# Reading a Mixed Surface: Designing a Minibinder for a Rubrerythrin Family Protein

One lysine stands out on this surface: it is the only basic residue in a site otherwise made of acids, greasy side chains and a loop carrying two cysteines. The target is a rubrerythrin family protein, and the binder is a 69-residue minibinder whose first helix makes most of the contacts.

Target sequence: MSDTEDGLKEAFAGESQARNKYEAYSRKAEEDGFTQVAKLFKAASEAERVHAKNHFENLDAINNTDENLKDAIEGEKFEHEDMYPKFVEAAKEEGEDGALESFLYAMEVEKVHEILYKDALEAVENDEDLQEKDIWVCQICGNTVRGEAPDPCPICGYPKKKFDKVEL

Starting design: QYSDELYLNIFRFRNMIKPFLKDVREAGGKDPEYFEREYIALKSETFDVLRNFLPDEDEIEAIWDFYMQ

In silico complex, binder last:
């Protein structure tokens, strides 16, 4: 593996982290009443998204939709079968309930994503799209539901109003 | 050590009960019969679910006292 390829992978990871950090800082700045600073953080977050996209393209990592769905399914499976169980075990041993809760949410949601991606892959392999439906994301735990948002969220217990509809 | 499923249920019920307890505090003593009835129902539902994981009722009570405040 070349130094350039290593650099692209490292930069993709760092830019992806920065994107999420700046989005969170933007929300906090808005809450604190610094609207222009919130705009700046949001703009920087969008710039980091662009940087991450460019690096990822240079890794030749964006393929046809069926190939990307297979990659996503494998990633979701690894996360809930391998990665998160280790983090959950550590958080239980350390008595870190907050971290434990966030790891358990992510692990449950990754199982949901694997199922949804498998349904999508089946459709795309038949040269079809998924049936037209709204998609909702719980802003507490990340649960993802096609059709109607449930009340309450079956993973985290928060009310239906915590679901946001996904718009393209 | 508690299972993942037990923890998920503990956190789920805490999240359902927390806004109810806020409503009780904000009511300032109004509608006490309604709130008492709802509290008993929520606690009963929580215990019914947790019994699937824990045979010891004292342990379930300790979970309630620690998490469902």
């Amino acid at each position: 593996m070349s130094d350039t390829e290593d650099g692209l992978k490292e930069a993709f990871a760092g830019e992806s982290q920065a994107r999420n950090k700046y989005e969170a800082y933007s929300r906090k700045a808005e809450e604190d009443g610094f609207t222009q600073v919130a705009k700046l953080f949001k703009a920087a977050s969008e710039a980091e998204r662009v940087h991450a996209k460019n690096h990822f393209e240079n890794l030749d990592a964006i393929n046809n939709t069926d190939e990307n769905l297979k990659d996503a399914i494998e990633g979701e499976k690894f996360e809930h079968e391998d990665m998160y169980p280790k983090f959950v075990e550590a958080a239980k041993e350390e008595g870190e309930d907050g971290a434990l809760e966030s790891f358990l949410y992510a692990m449950e949601v990754e199982k949901v994503h694997e199922i949804l991606y498998k349904d999508a892959l089946e459709a795309v392999e038949n040269d079809e799209d998924l049936q037209e439906k709204d998609i909702w994301v719980c802003q507490i735990c990340g649960n993802t539901v096609r059709g109607e948002a449930p009340d309450p969220c079956p993973i985290c217990g928060y009310p239906k109003k915590k679901f946001d509809k996904v718009e393209l | 050590q508690y299972s993942d499923e037990l923890y998920l249920n503990i956190f789920r019920f805490r999240n359902m009960i927390k806004p109810f307890l806020k409503d009780v505090r904000e009511a300032g003593g109004k509608d006490p019969e309604y709130f008492e009835r709802e509290y008993i129902a929520l606690k009963s539902e929580t215990f019914d679910v947790l019994r699937n994981f824990l045979p010891d009722e004292d342990e379930i009570e300790a979970i309630w006292d620690f998490y469902m405040q």

The lysine is the target's K92. Around it on the target's helices lie E89, D97, L100, E101, L104, Y105 and E108; the cysteine loop runs from P152 to P159. Structures and outcomes alike are computed: each result is a predicted change in binding, not one measured in a lab.

The starting design is the first running best. Each candidate changes one or more binder residues, and replaces the running best only if it is predicted to bind better.

## 1. D4E/F11Y/R14Q

What happens when three positions on the binder's first helix change together? D4 forms a salt bridge with the target's K92 and touches L104. F11 sits against L100, E101 and L104, and R14 pairs with E101.

This candidate is predicted to bind far worse, so the starting design stays. E4 loses K92 and ends up near the target's E89, where two negative charges probably repel. Y11 gains hydrogen bonds to D97 but no longer touches L100, while Q14 has no steady partner. The three effects can't be separated here.

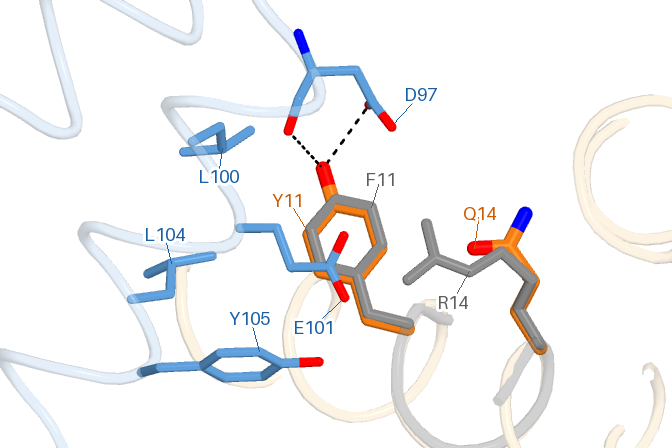
Close-up of F11Y and R14Q near the target's D97, L100, E101, L104 and Y105, with the old side chains in gray, the new ones in orange and the target's residues in blue. Dashes in these pictures mark polar contacts in a single prediction; the text goes by what most predictions agree on, which may be fewer bonds.

## 2. D4E

What does the glutamate do alone? The substitution keeps the negative charge of D4, which pairs with the target's K92, and lengthens the side chain slightly.

The candidate is predicted to bind worse, and the running best is unchanged. E4 still touches L104 and adds M107, but the salt bridge to K92 is gone and E89 is close by. The likely reason is charge: an acid here helps only if it meets the lysine rather than the neighboring glutamate.

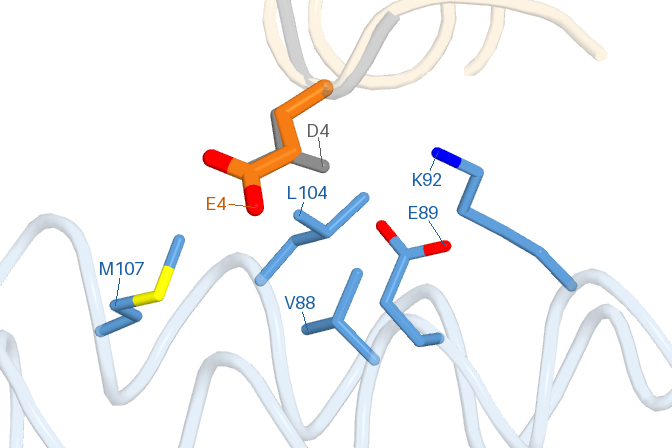
Close-up of D4E beside the target's V88, E89, K92, L104 and M107.

## 3. D4N/L6A/R14K

Can an uncharged side chain replace D4 at K92? Here D4N comes with R14K, which keeps a positive charge facing the target's E101, and with L6A, at a helix position that makes no steady contact with the target.

The prediction is worse binding, and the running best holds. N4 keeps a hydrogen bond to K92 and its contact with L104, and K14 keeps the salt bridge to E101. On the binder's third helix, however, Y67 loses its hydrogen bond and contact with D97. That loss may contribute, but nothing here shows which substitution is responsible.

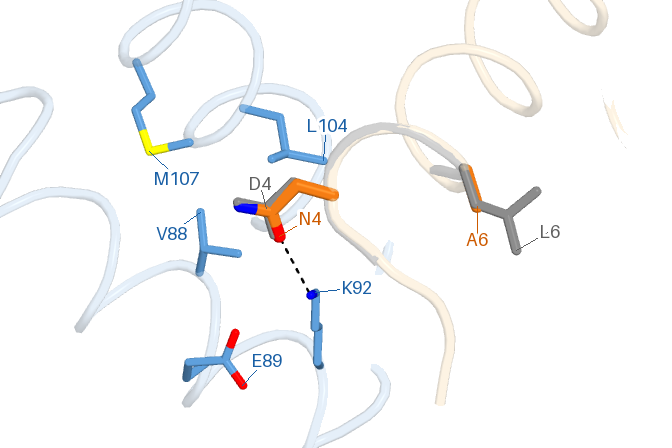
Close-up of D4N and L6A near the target's V88, E89, K92, L104 and M107.

## 4. Q1E/Y7V/K18L

How much does the large ring of Y7 matter? It lies against the target's K92 and L100. The same candidate changes Q1, a loop residue touching K92, and K18, which only grazes Y158.

It is predicted to bind worse than the running best, which carries on. V7 reaches L104 but leaves K92 and L100, E1 and L18 find no steady partner, and Y67 again lets go of D97. Valine's smaller size probably leaves part of this surface uncovered, though the other two substitutions may share the blame.

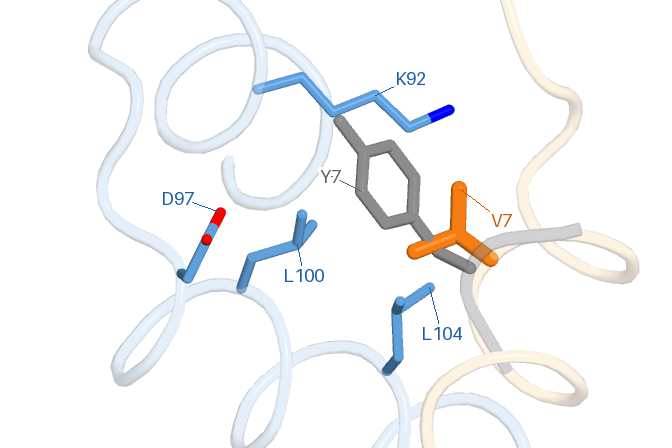
Close-up of Y7V near the target's K92, D97, L100 and L104.

## 5. D4S/R12L/Y67L

What if three polar or charged contacts are trimmed at once? D4 pairs with K92, R12 rests on the cysteine loop at I155, C156 and G157, and Y67 hydrogen-bonds to D97.

Binding is predicted to be worse, so nothing carries forward. S4 keeps a hydrogen bond to K92 but loses L104, and L67 touches nothing steadily. L12 meets the same three loop residues as the arginine did. The contacts therefore point toward positions 4 and 67, where polar partners are weakened or lost, without proving that either is the cause.

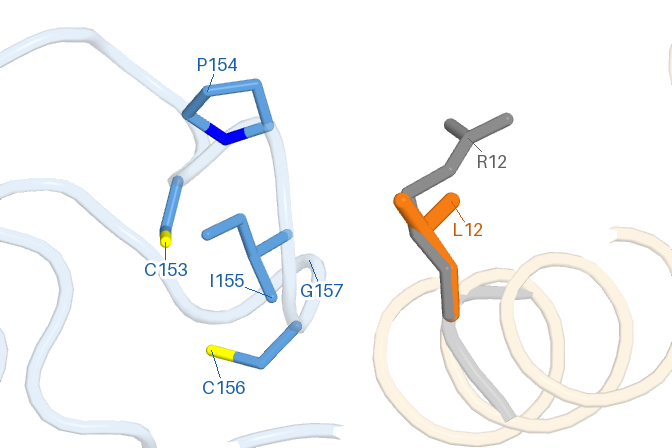
Close-up of R12L against the target's C153, P154, I155, C156 and G157.

## 6. R12K

Does it matter which basic residue sits at position 12? R12 lies over the target's I155, C156 and G157, and lysine keeps the positive charge on a different side chain.

The two are predicted to bind about equally well, and the running best stays as it is. K12 still covers C156 and G157 but drops I155. Since the charge is the same and most of the contact survives, a near-tie is unsurprising.

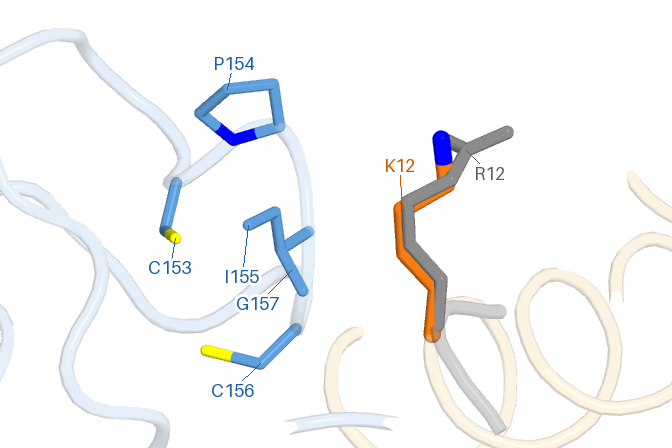
Close-up of R12K against the target's C153, P154, I155, C156 and G157.

## 7. D4P/Y39G/F66D

What happens when proline replaces D4, the partner of K92, while two more distant residues change too? Y39, on the binder's second helix, has no steady contact with the target, and F66, on the third, only brushes D97.

The candidate is predicted to bind worse and is dropped. P4 rests on V88 instead of K92 and L104, G39 and D66 touch nothing steadily, and Y67 loses D97. Proline's side chain can't offer K92 a charge or a hydrogen bond, which probably hurts, but the trio leaves the cause open.

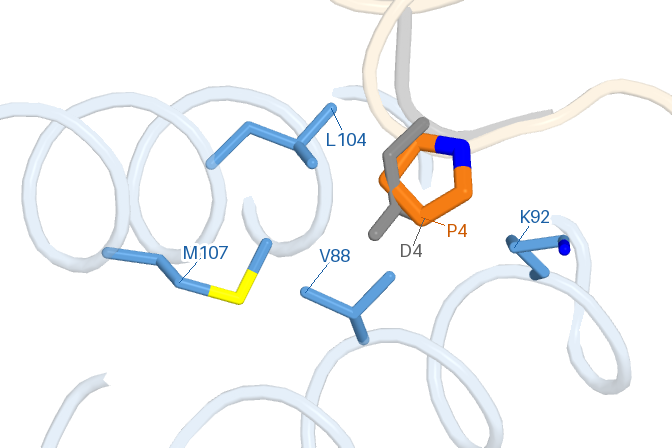
Close-up of D4P near the target's V88, K92, L104 and M107.

## 8. D4P

Is the proline harmful without its companions? The only substitution is at D4, with its salt bridge to K92 and its contact with L104.

Again the prediction is worse binding, and the running best remains. P4 touches V88 alone. With the other positions untouched, the loss belongs to this substitution, and the missing polar link to K92 is the likeliest explanation.

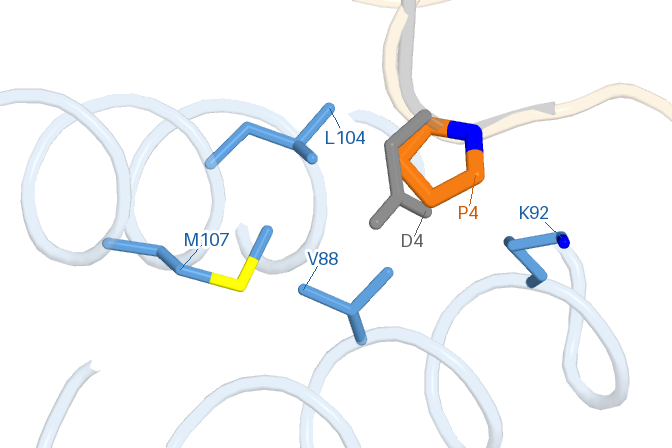
Close-up of D4P alone near the target's V88, K92, L104 and M107.

## 9. S3D/D4E/Y67F

Could the acid that pairs with K92 move one position along? S3 barely meets K92, D4 holds it in a salt bridge, and Y67 bonds to D97 through a group that phenylalanine lacks.

This candidate is predicted to bind far worse, leaving the running best in place. D3 does form a salt bridge with K92, but E4 sits near E89, the backbone hydrogen bond from Y2 to K92 disappears, and F67 has no steady contact. One new charge pair apparently doesn't repay those losses.

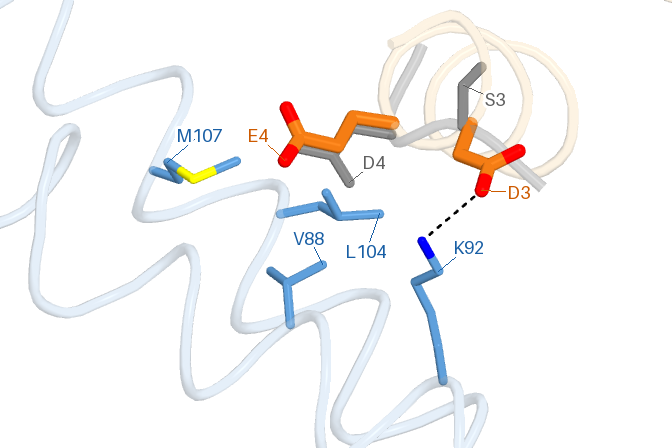
Close-up of S3D and D4E near the target's V88, K92, L104 and M107.

## 10. D4E/F11N/Y67L

What if the greasy F11 becomes a small polar residue? It lies against the target's L100, E101 and L104. The candidate also alters D4, at K92, and Y67, at D97.

The predicted result is far worse binding, and the running best survives. The model offers no reliable placement for this candidate, so its new contacts can't be read. Asparagine is a poor match for the leucines, which may be part of the problem, but the three substitutions remain entangled.

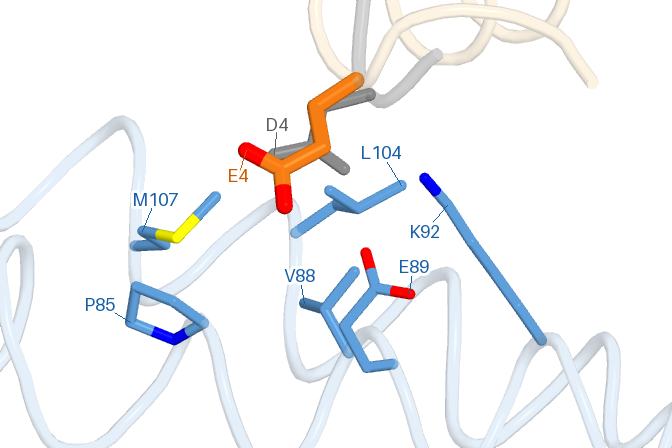
Close-up of D4E near the target's P85, V88, E89, K92, L104 and M107.

## 11. P19V

Can the far end of the first helix do more? P19 makes no steady contact with the target, although Y158 and P159 lie nearby.

With valine there, the design is predicted to bind better and becomes the new running best. V19 settles against both Y158 and P159. Y67 loses its hydrogen bond and contact with D97, yet the prediction still improves. The gain plausibly comes from a nonpolar side chain meeting the ring surfaces of tyrosine and proline.

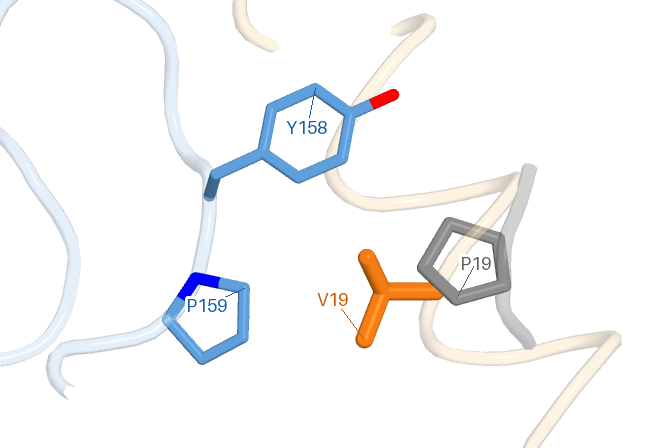
Close-up of P19V beside the target's Y158 and P159.

## 12. R14Q

How much is the salt bridge between R14 and the target's E101 worth? Glutamine removes the charge but stays polar.

Predicted binding is about the same, so the running best keeps its arginine. Q14 has no steady contact, while F11 now also touches D97. The charge pair seems to add little in this setting, perhaps because it sits among other contacts that persist.

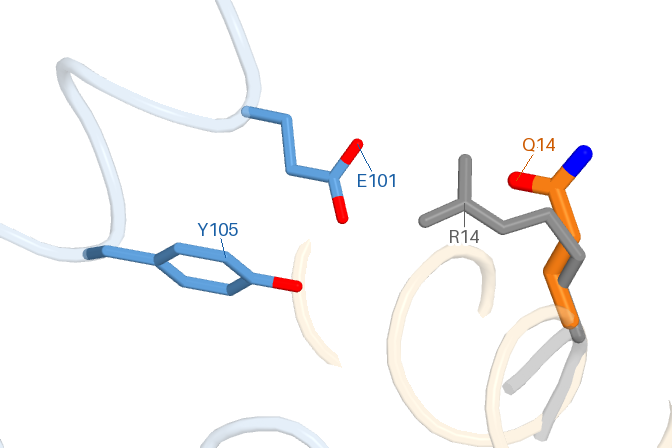
Close-up of R14Q near the target's E101 and Y105.

## 13. L54I

Does a residue away from the interface matter? L54 lies in a binder loop and has no steady contact with the target; isoleucine is a greasy residue of the same size.

The candidate is predicted to bind about as well as the running best, which stays. I54 doesn't meet the target either, so such a mild swap gives the interface little reason to respond.

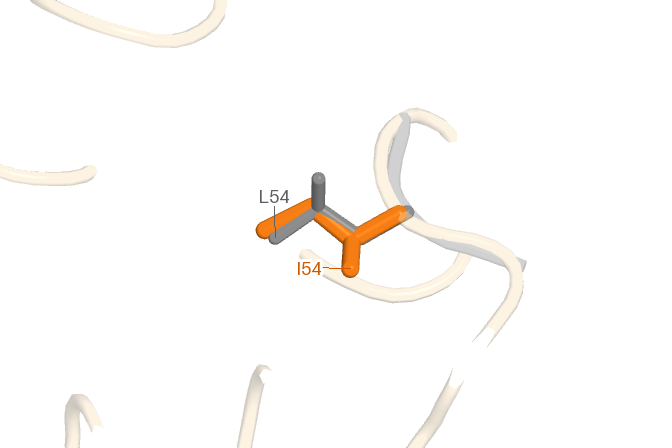
Close-up of L54I, which has no target residue close enough to be drawn.

## 14. Y7V/L8E/K18Y

What if the greasy stretch of the helix is broken up? Y7 covers the target's K92, L100 and L104, L8 covers L104, Y105 and E108, and K18 just brushes Y158.

This candidate is predicted to bind far worse, and the running best stands. Its placement is too uncertain for new contacts to be read. Glutamate at position 8 would put a negative charge where a greasy side chain had been, close to E108, a likely but unisolated source of trouble.

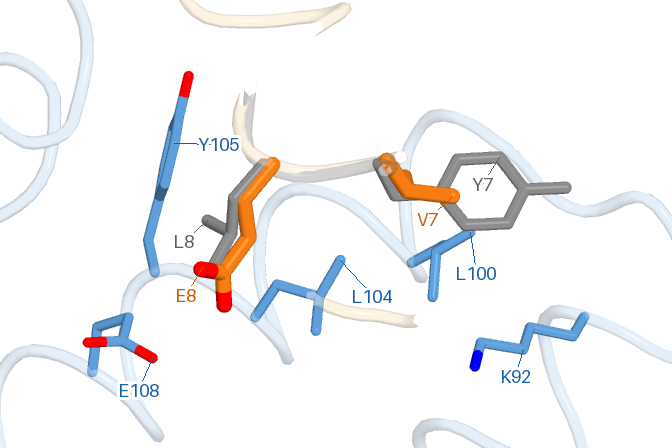
Close-up of Y7V and L8E, laid onto the earlier design's pose, near the target's K92, L100, L104, Y105 and E108.

## 15. D4N/R12Y/M16R

Can the helix cover more of the cysteine loop? R12 touches I155, C156 and G157, and M16 touches G157. D4, also changed, pairs with K92 but lies close to E89.

The combination is predicted to bind better and becomes the running best. N4 keeps K92 through a hydrogen bond and still touches L104. Y12 meets P154, C156 and G157, and R16 reaches P152 as well as G157. Broader cover of the loop may explain the gain, but credit can't yet be divided.

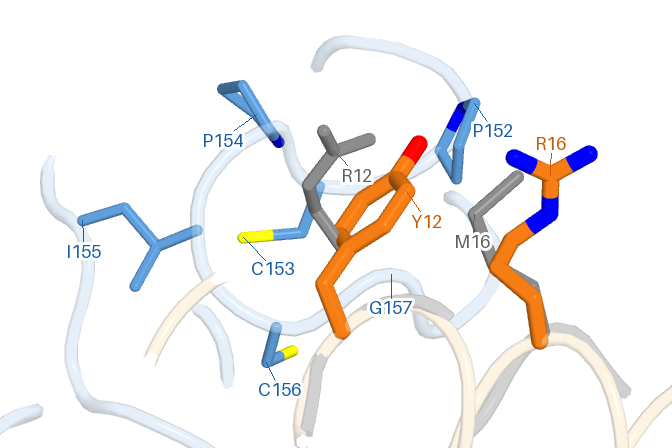
Close-up of R12Y and M16R against the target's P152, C153, P154, I155, C156 and G157.

## 16. Y12R

Does position 12 need its tyrosine now? Y12 rests on the target's P154, C156 and G157, and the substitution restores arginine while N4 and R16 stay.

Predicted binding gets worse, so the tyrosine remains. R12 regains I155 but gives up P154. With only this position changed, tyrosine is favored over arginine in this setting, probably because an aromatic ring suits the proline.

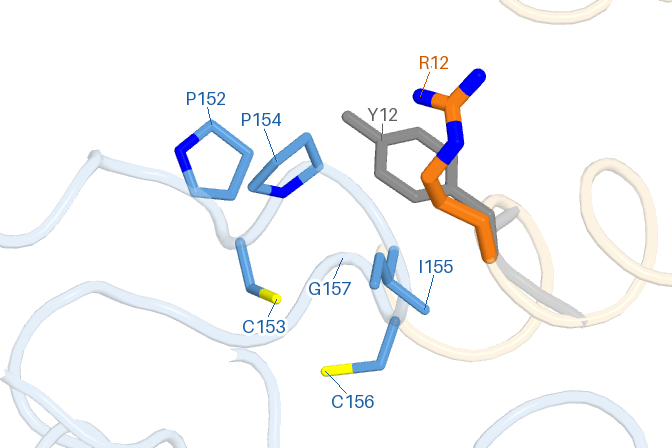
Close-up of Y12R against the target's P152, C153, P154, I155, C156 and G157.

## 17. F11E

Can an acid stand where F11 meets the target's L100 and E101?

The candidate is predicted to bind far worse, and the running best is kept. E11 scarcely meets E101, and the whole binder shifts in its modeled position. Trading a greasy ring for a negative charge beside a target glutamate is the likely fault.

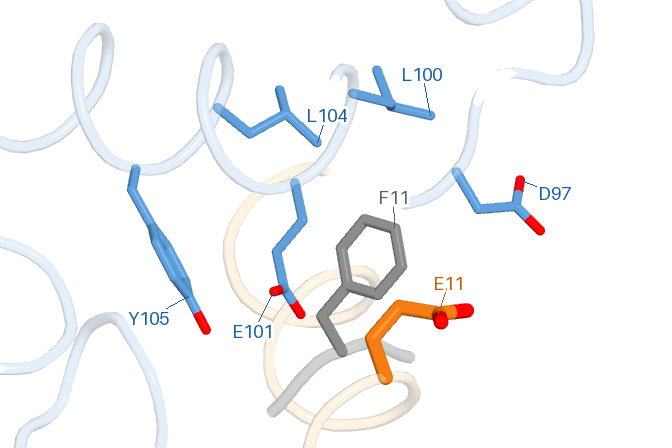
Close-up of F11E near the target's D97, L100, E101, L104 and Y105.

## 18. Y12S/N15M/R16A

What if three neighbors facing the loop are simplified? Y12 touches P154, C156 and G157. N15 hydrogen-bonds to Y105 and to the backbone of C156, and also touches Y158. R16 meets P152 and G157.

Binding is predicted to be far worse, and the running best stands. No dependable placement emerges, so the new contacts are unknown. Methionine can't replace the side-chain hydrogen bonds of N15, and that may matter, but the three losses aren't separated.

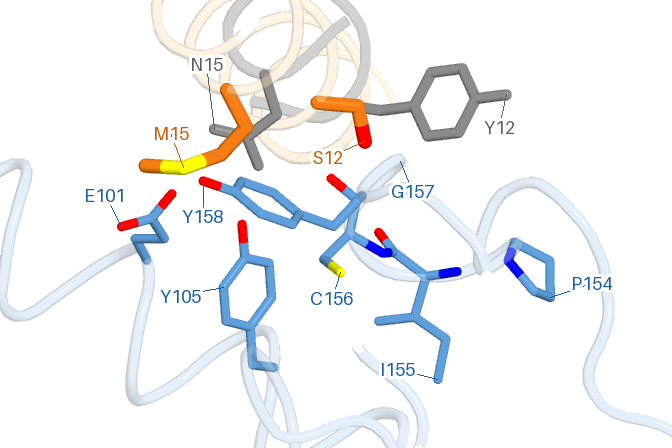
Close-up of Y12S and N15M near the target's E101, Y105, P154, I155, C156, G157 and Y158.

## 19. Y12V

Would any greasy side chain do at position 12? Valine replaces the ring that covers the target's P154, C156 and G157.

The prediction is far worse binding, and Y12 stays. V12 touches only C156. Valine is nonpolar but small, so the lost reach is the probable reason.

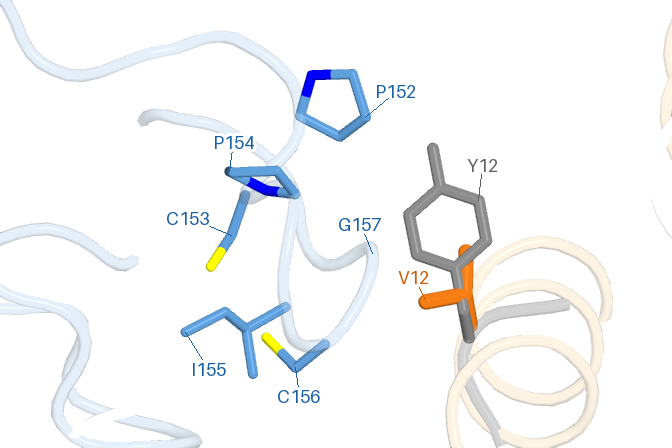
Close-up of Y12V against the target's P152, C153, P154, I155, C156 and G157.

## The final design

The overall best is the candidate carrying D4N, R12Y, M16R and P19V. It is predicted to bind far better than the starting design, with a confidently modeled interface.

Final design: QYSNELYLNIFYFRNRIKVFLKDVREAGGKDPEYFEREYIALKSETFDVLRNFLPDEDEIEAIWDFYMQ

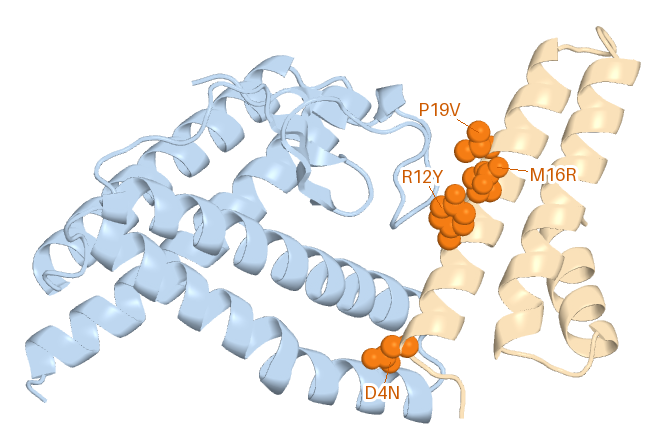
The whole final complex, with the target in pale blue, the binder in pale orange and the side chains that differ from the start shown as orange spheres.

## What this target wants from a binder

The predictions favor a first helix that is greasy in the middle, polar at K92 and broad over the cysteine loop.

At position 4, they favor a short polar side chain that reaches K92. Aspartate and asparagine both appear in running bests, while glutamate and proline each do worse alone. Asparagine's own contribution is never isolated.

Position 11 favors phenylalanine against L100 and E101. Glutamate alone is strongly disfavored, and tyrosine and asparagine appear only in failing combinations. Keeping Y7 and L8 against the leucines also looks prudent, although their replacements were never tested alone.

Over the loop, position 12 favors tyrosine in the final setting, with arginine worse and valine much worse. N15, with its hydrogen bonds to Y105 and C156, and R16, touching P152 and G157, seem worth keeping, with less certainty. At position 19, valine against Y158 and P159 is favored over proline.

Other contacts look more negotiable. R14 can lose its salt bridge to E101 at little predicted cost, and Y67 can lose D97 in a design that still improves. What the predictions most advise against is placing acids beside E89 or E101, or shrinking the side chains that cover the leucines and the loop.